Target, an HD domain-containing protein from Bacillota: MNIKQAISYAARKHDGQKRKVDDVPYISHPFQVGMLLLQHGHKEEVVIAGLLHDVVEDTDGTLDEIEAMFGKEVASLVSYASEPDKSLSWEERKKHTIETIKTASVGAKLVVCADKIDNLSSLLQNEKELGESMWDSFKRDKSAQQWYYSNIYRSLTFGLKENEHPKLFDDFKKMLDIFV

Starting nanobody, numbered sequentially along the chain: QVQLQESGGGTVQPGGSLKLSCSAAPEDISIIRSMGWFRQAPGQEREFVAGIMLFGGFTYYADSVKGRFTISRDNAMNAVYLQMNSVKAEDTAVYYCAAVFKFGFNMRESDVFYWGQGTQVTVSS

The two are predicted to dock like this:
């Protein structure tokens, strides 16, 4: 299986989905994530996992389907992008994610990092265009998001010296500094 | 904050050439995915001119400048250039450097996160 097949699969699974703030097809987000990982020279399984990271969360796609098509490594990486229990509070789900990432493989951390970079770029652009009122649409305020993104960065870098950080983590930190 | 510095504006005769440059601090450029140029003539809306995707170096142009203008990047200087050849009176405008956080082959004004302050280009006899 290859990147072309992953693009086709993700595009079919997300067909008809739109981003809530604008009229852009939802596939734009996984595509940006995959391109970030490819730009940074990461291996094919990580790029594919980035392209597929929302398929299980947001579509009828399954981890078994992904494993059959793209292998166990890709399925494992995608599983880190999914929250385990939607019945938990926002705070409980985010604390779980923060802890899980701390000990995740480098590949899983890279997928998460690229995902957060694209999400943060959208938040920054929307805030620039709409001002502080964009936060009125969220059940959690800006400071809660700042807490979450800051702790994601701490988990990504847990146990790493500054000179050991993947370049992608430095890019996330720069965007985080604009946001916090 | 990313800060964009344009230079190279001035007066040029019709059919002549001019080169614009735009730079950002080295650490700032790492989060920018595309850079490009827009222009605004008096009484008109700002319009796209040219863009370059910093990954892979793919370039794209407005139809009005294709074949005459070339956008390029110097990674060592962290600079983006607009080479304007065979200039026409209608190229007279303030030229703005633009930076975008997302990948794309078309740069819309609404996608631009950072703008330069602008540099005047005047095409006159």
């Amino acid at each position: 299986m290859n990147i072309k097949q992953a693009i086709s699969y993700a595009a079919r699974k997300h067909d008809g989905q739109k981003r809530k703030v604008d009229d852009v097809p939802y596939i734009s987000h996984p595509f940006q994530v995959g391109m970030l990982l490819l730009q940074h020279g990461h291996k094919e399984e990580v790029v594919i996992a980035g392209l597929l990271h929302d398929v299980v969360e947001d579509t009828d796609g399954t981890l078994d389907e992904i494993e059959a098509m793209f292998g166990k490594e890709v399925a494992s990486l995608v599983s880190y992008a999914s929250e385990p229990d939607k019945s938990l509070s926002w705070e409980e789900r985010k604390k779980h994610t923060i802890e899980t990432i701390k000990t995740a493989s480098v590949g899983a951390k890279l997928v998460v990092c690229a995902d957060k970079i694209d999400n943060l770029s959208s938040l920054l652009q929307n805030e620039k265009e709409l001002g502080e009122s964009m936060w009125d649409s969220f059940k959690r305020d800006k400071s809660a998001q700042q807490w979450y993104y800051s702790n994601i960065y701490r988990s990504l870098t847990f146990g790493l010296k500054e000179n050991e950080h993947p370049k992608l983590f430095d890019d996330f930190k720069k965007m985080l500094d604009i946001f916090v | 904050q990313v800060q964009l510095q344009e230079s190279g504006g001035g007066t040029v005769q019709p059919g002549g050439s001019l080169k614009l440059s735009c730079s950002a601090a080295p650490e700032d450029i790492s989060i920018i995915r595309s850079m490009g140029w827009f222009r605004q003539a008096p009484g008109q809306e700002r319009e796209f001119v040219a863009g370059i995707m910093l990954f892979g170096g793919f370039t794209y142009y407005a139809d009005s400048v294709k074949g005459r203008f070339t956008i390029s990047r110097d990674n060592a200087m962290n600079a983006v250039y607009l080479q304007m050849n065979s200039v026409k009176a209608e190229d007279t405008a303030v030229y703005y450097c633009a930076a975008v956080f997302k990948f794309g082959f078309n740069m819309r004004e609404s996608d631009v996160f950072y703008w330069g302050q602008g540099t005047q280009v005047t095409v006159s006899s």

All structures and binding effects described here were computed; none was measured.

## Candidate 1

F55H/F103L was predicted to impair engagement with the target, so the starting design remained the incumbent. The binder's Phe55, in CDR2, had rested against target Leu38 and Gln39. Phe103, in CDR3, had covered target Gln32, Met35, Leu36 and Gln39, with its backbone hydrogen-bonded to Gln32. The mutant could not be placed reliably. A more polar histidine and a smaller leucine may have covered this helical surface less well, though their effects were not separated.

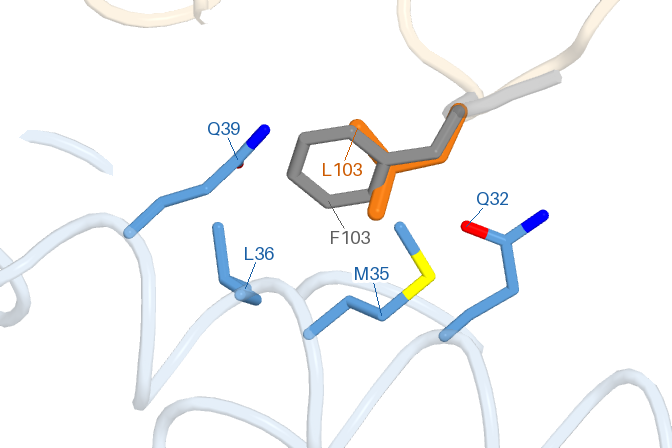
F103L beside target Gln32, Met35, Leu36 and Gln39, with the old side chain gray, the new one orange and target residues blue. Here and below, any dashes link polar atoms that lie close in one sampled model; some don't hold up in repeat predictions, and the text doesn't count them.

## Candidate 2

The binder with D28L was predicted to outbind the incumbent and replaced it. Neither aspartate nor leucine at this CDR1 position touched the target consistently. Elsewhere, binder Glu27 lost its backbone hydrogen bond to target Lys174, and binder Phe55 lost contact with Leu38. The contacts did not explain the gain; removing a charge may have altered the loop's preferred shape.

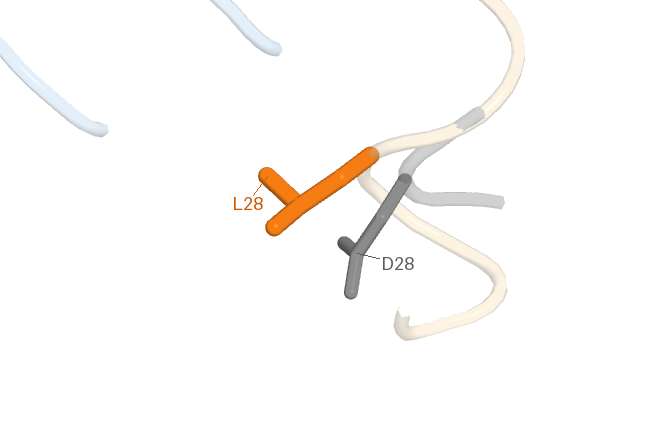
D28L, with no target residue close enough to be drawn.

## Candidate 3

With F55V/K102L, the binder was expected to bind far less avidly, and both mutations were dropped. Binder Lys102, in CDR3, had formed a salt bridge with target Asp118, hydrogen-bonded to Ser122 and lain against Gln32 and Ser121, despite the like charge of target Arg19 nearby. Leucine could supply neither polar interaction, while valine shortened the side chain that had reached target Gln39. No dependable binding pose emerged, and either mutation could have been responsible.

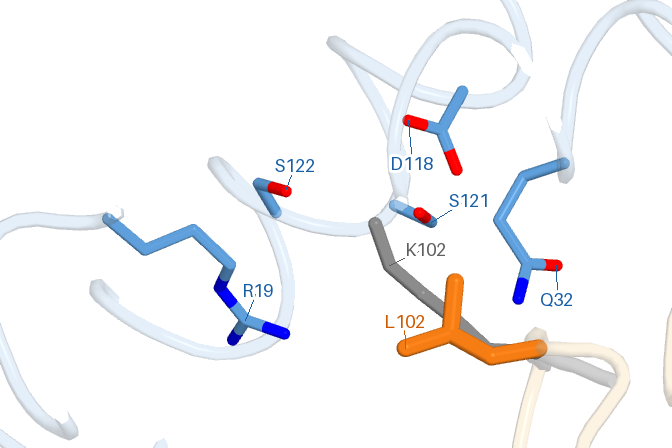
K102L among target Arg19, Gln32, Asp118, Ser121 and Ser122.

## Candidate 4

S30A left predicted engagement about the same, and the incumbent stayed. Binder Ser30, in CDR1, had hydrogen-bonded to target Asp171 and Lys174, whereas alanine simply sat against Lys174. Binder Ile31 also lost contact with Asp171, while Phe101 gained contact with target Leu124. The hydroxyl therefore seemed dispensable, perhaps because hydrogen bonds to exposed charges largely replace bonds to water.

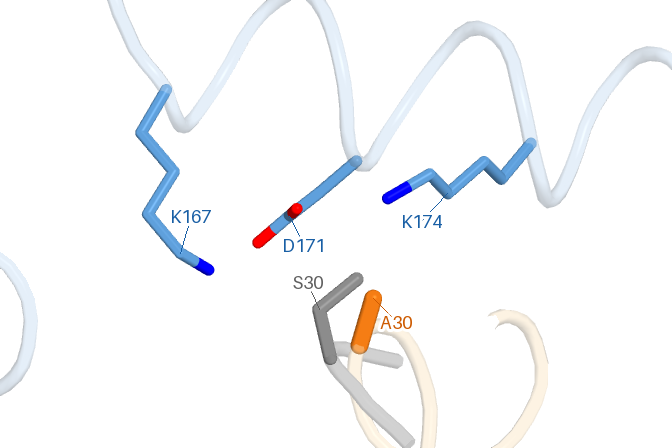
S30A near target Lys167, Asp171 and Lys174.

## Candidate 5

The binder with R33M was predicted to underperform the incumbent by a wide margin and was set aside. Binder Arg33, in CDR1, had only grazed target Leu36 and Gln39, yet with methionine there the complex had no reliable pose. Such light contacts did not account for the loss. Arginine's charge or hydrogen-bonding capacity may have mattered, since methionine is also long and flexible but offers neither.

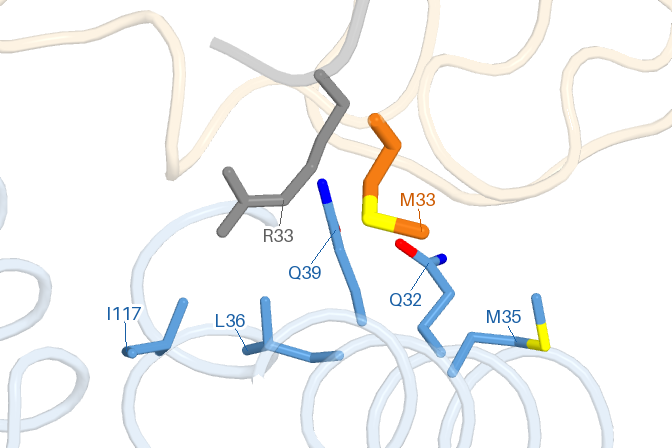
R33M near target Gln32, Met35, Leu36, Gln39 and Ile117.

## Candidate 6

With R33Y/F103Q/D111P/F113Y, modelled binding was far less avid, and the set was discarded. It removed binder Arg33 again and put a polar amide where Phe103 had covered target Met35 and Leu36. Further along CDR3, proline constrained the backbone where Asp111 had brushed target Gln125. Tyrosine added a hydroxyl to Phe113, which had lain along target Leu124, Gln125 and Lys128. The mutant's position was uncertain, and no single mutation could be blamed.

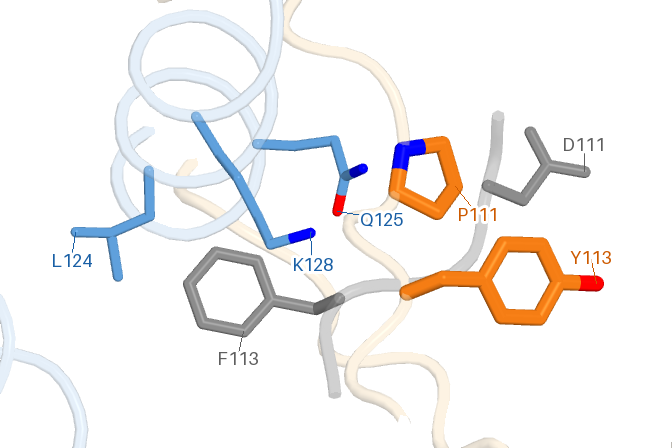
F113Y and D111P, laid onto the earlier design's pose, beside target Leu124, Gln125 and Lys128.

## Candidate 7

S30R/I31D/R33V/D111H was predicted to impair engagement severely and was not kept. Binder Ile31 had nestled against target Asp171, Lys174 and Met175, so aspartate there would bring a negative charge next to an acid and a nonpolar side chain. The set also enlarged binder Ser30, removed Arg33's charge and replaced the lightly contacting Asp111. With no trustworthy pose, these possible costs could not be told apart.

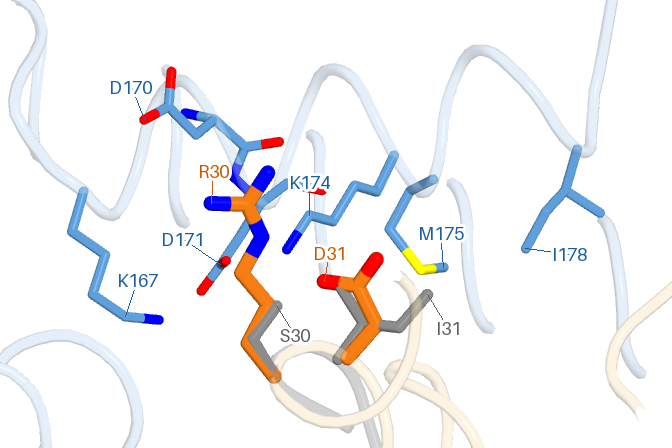
I31D and S30R, laid onto the earlier design's pose, near target Lys167, Asp170, Asp171, Lys174, Met175 and Ile178.

## Candidate 8

The binder with S30R alone fell far below the incumbent in predicted binding and was dropped. Where serine had bonded to target Asp171 and Lys174, arginine yielded no credible complex. It might have paired with Asp171, but it also brought bulk and positive charge toward target Lys167 and Lys174. Since alanine had been tolerated, the position appeared to need a small residue more than a hydrogen bond.

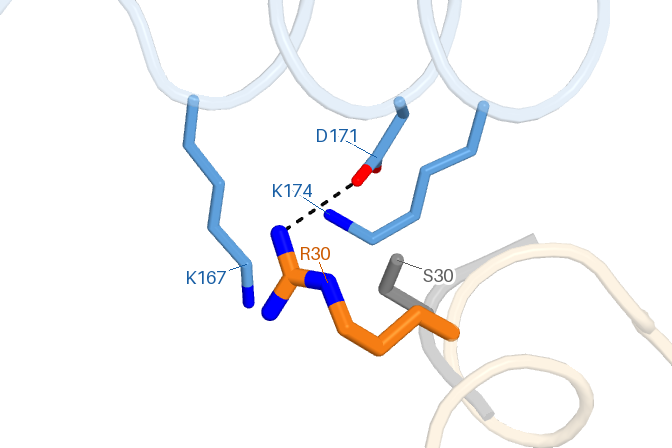
S30R near target Lys167, Asp171 and Lys174.

## Candidate 9

With S30P/R33L/F55H/D111E, the binder was expected to bind much less avidly, leaving the incumbent in place. Proline removed binder Ser30's hydroxyl and could have distorted CDR1. Histidine changed the ring that met target Gln39, and glutamate lengthened the acid near target Gln125. No pose could be assigned with confidence. Losing binder Arg33 may have been enough, as R33M had suggested, but leucine was not tried alone.

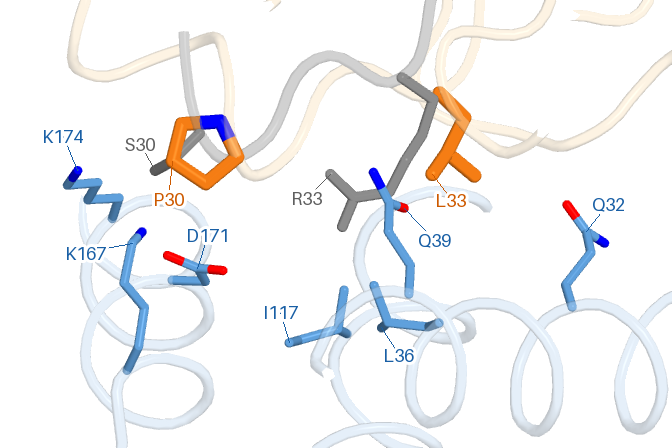
S30P and R33L near target Gln32, Leu36, Gln39, Lys167, Asp171 and Lys174.

## Candidate 10

S34T/G104L/E109P/F113Y was predicted to enhance engagement greatly, and all four mutations entered the new incumbent. Binder positions 34, in CDR1, and 104 and 109, in CDR3, had no persistent target contact before or after. Tyr113 kept phenylalanine's place against target Leu124, Gln125 and Lys128, though the backbone hydrogen bond to Lys128 was lost.

The added contacts lay elsewhere. Binder Arg33 formed a salt bridge with target Asp171 and settled against Leu36, and binder Phe55 regained Leu38. Replacing a glycine and introducing a proline both restrict backbone motion, so a better-organized CDR3 was a plausible explanation, although no mutation could be credited individually.

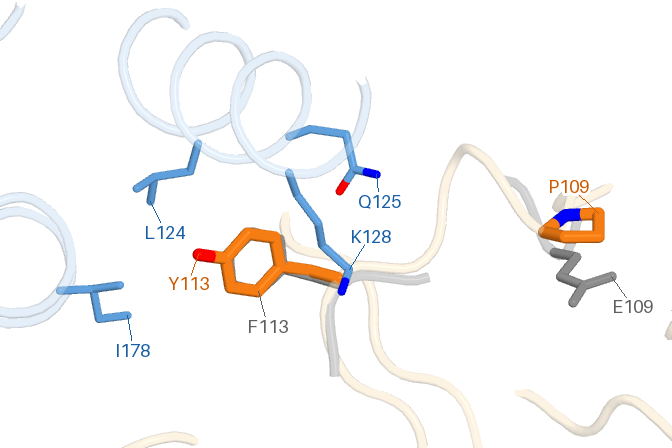
F113Y and E109P, with target Leu124, Gln125, Lys128 and Ile178.

## Candidate 11

The binder with K102A/Y114N was predicted to underperform the incumbent badly and was not retained. Alanine gave up binder Lys102's salt bridge to target Asp118 and hydrogen bond to Ser122, keeping only a faint touch on Gln32. Asparagine lost binder Tyr114's marginal contact with target Ile178, and neighboring Tyr113 no longer rested on Gln125. The missing lysine seemed the likelier cause, given how much it had done, but this was not isolated.

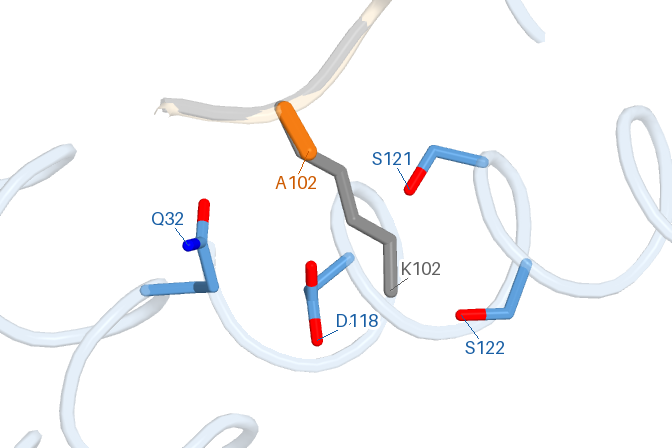
K102A facing target Gln32, Asp118, Ser121 and Ser122.

## Candidate 12

With F55V/F103Y, predicted binding was far less avid, so the incumbent stood. Binder Val55 still met target Gln39 but no longer reached Leu38. Tyr103 kept the backbone bond to target Gln32 and the packing on Gln32, Met35 and Leu36, while exchanging packing on Gln39 for a hydrogen bond. That bond did not rescue the pair. Reduced nonpolar coverage, the cost of stripping water from the hydroxyl, or both may have contributed.

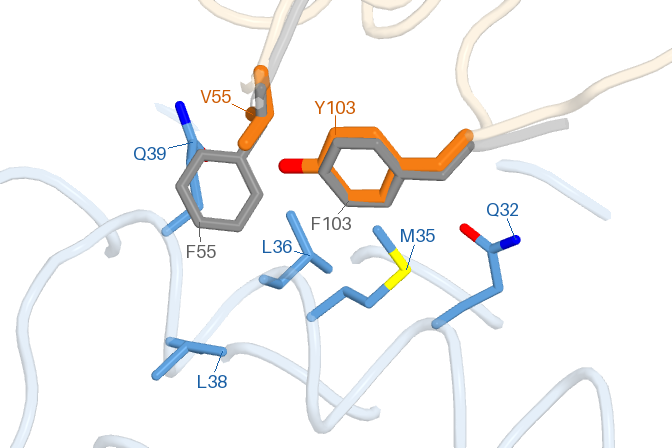
F103Y and F55V against target Gln32, Met35, Leu36, Leu38 and Gln39.

## Candidate 13

E27M/K102M/D111T/Y113N sharply impaired modelled engagement and was discarded. Binder positions 27 and 111 remained in only glancing contact with target Lys174 and Gln125, respectively. Met102 approximated lysine's shape but lacked its charge, and merely skimmed target Gln32, Asp118 and Ser121. Asn113 made a backbone hydrogen bond to target Lys128 but lost the ring's packing on Leu124, Gln125 and Lys128.

Binder Arg33 gained a hydrogen bond to target Gln39, while binder Val112 lost its backbone bond to Gln125. The new bonds apparently could not offset losing both a salt bridge and an aromatic contact.

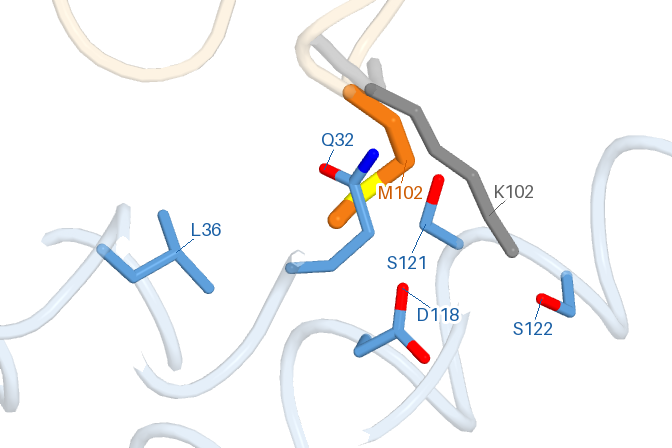
K102M among target Gln32, Leu36, Asp118, Ser121 and Ser122.

## Candidate 14

The binder with K102H was predicted to underperform the incumbent, and lysine was kept. Histidine hydrogen-bonded to target Asp118 and touched Ser121, but the salt bridge and the contacts with Gln32 and Ser122 disappeared. Shorter and mostly neutral, it seemed only a partial substitute. Its bond to Asp118 may explain why the loss was milder than in candidates with nonpolar residues here, although those carried other mutations too.

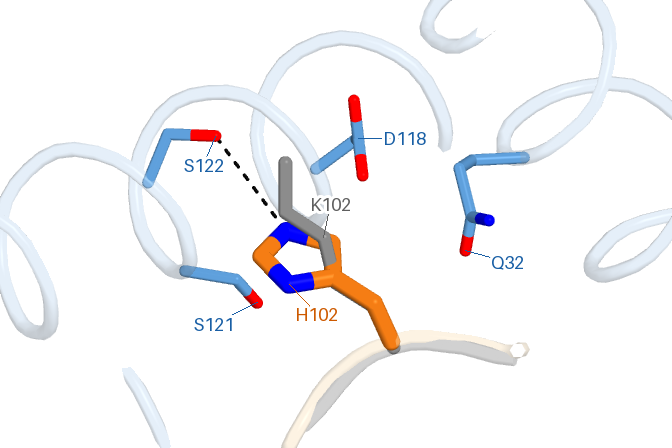
K102H beside target Gln32, Asp118, Ser121 and Ser122.

## Candidate 15

With I31L/F101G/F103L/S110T, the binder was expected to bind far less avidly, and none of the mutations was kept. Glycine removed binder Phe101's ring from target Leu124, Met175 and Ile178, while Leu103 offered less surface to Met35 and Leu36. The subtler mutations reshaped binder Ile31, beside target Met175, and Ser110, whose backbone had bonded to target Gln125. The mutant had no convincing pose. Losing aromatic packing on both sides of binder Lys102 was a plausible cause.

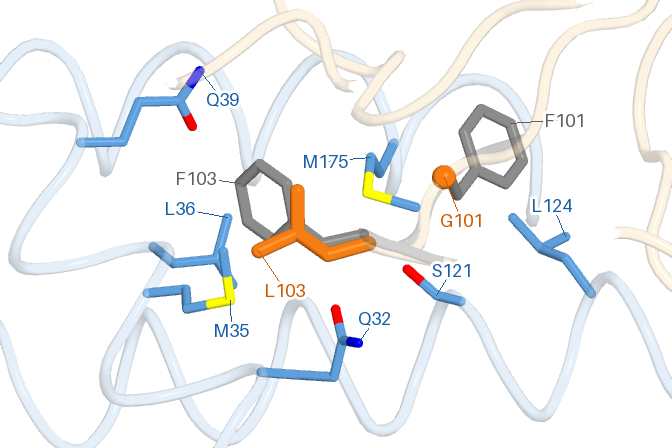
F103L and F101G, laid onto the earlier design's pose, near target Gln32, Met35, Leu36, Gln39, Ser121, Leu124 and Met175.

## Candidate 16

N106Q/M107L was predicted to enhance engagement and became the incumbent. Neither CDR3 position held a lasting target contact before or after. However, binder Phe105 now reached target Phe31, and binder Phe55 added target Met35. These conservative mutations may together have shifted the loop so that existing rings covered more nonpolar surface.

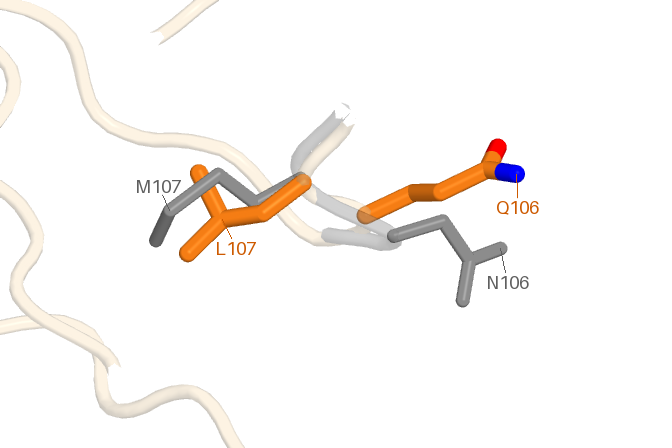
N106Q and M107L, with no target residue close enough to be drawn.

## The final design

Candidate 16 was the best overall. It carried D28L/S34T/G104L/N106Q/M107L/E109P/F113Y, had a confidently modelled interface and was predicted to bind far better than the starting nanobody.

Final sequence: QVQLQESGGGTVQPGGSLKLSCSAAPELISIIRTMGWFRQAPGQEREFVAGIMLFGGFTYYADSVKGRFTISRDNAMNAVYLQMNSVKAEDTAVYYCAAVFKFLFQLRPSDVYYWGQGTQVTVSS

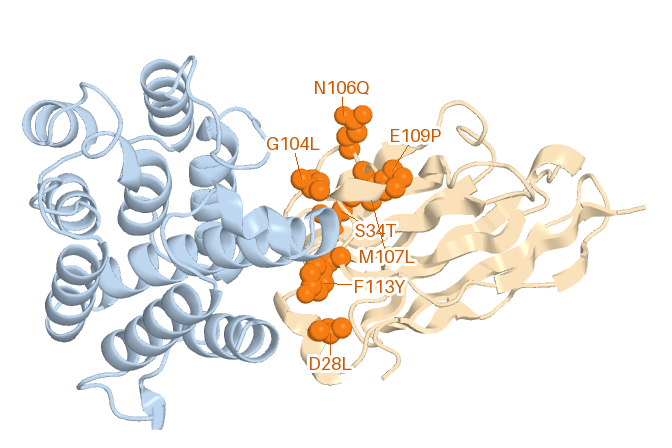
The whole final complex, with the target pale blue, the binder pale orange and side chains that differ from the start as orange spheres.

## What the target wanted

The predictions favored a long, positive side chain at binder position 102, with lysine pairing with target Asp118 and bonding to Ser122. They also favored Arg33, which ended up against target Leu36 and paired with Asp171.

Aromatic rings supplied much of the packing, although their replacements were tried only in combination. Binder Phe55 and Phe103 covered the helix bearing target Met35 and Gln39, and Phe105 reached Phe31. Binder Phe101 met target Leu124, Met175 and Ile178, with binder Ile31 also on Met175. Tyrosine or phenylalanine at binder position 113 lay along target Leu124, Gln125 and Lys128. The backbones of binder residues 103, 110, 112 and 113 added hydrogen bonds to target Gln32, Gln125 and Lys128.

Binder position 30 suited a small residue, serine or alanine. The predictions argued against arginine there, against removing the charge at 33 or 102 and, less directly, against shrinking the contacting rings. Every predicted gain came from a candidate that preserved those features and changed loop residues with no steady target contact, possibly helping to position the side chains already at the interface.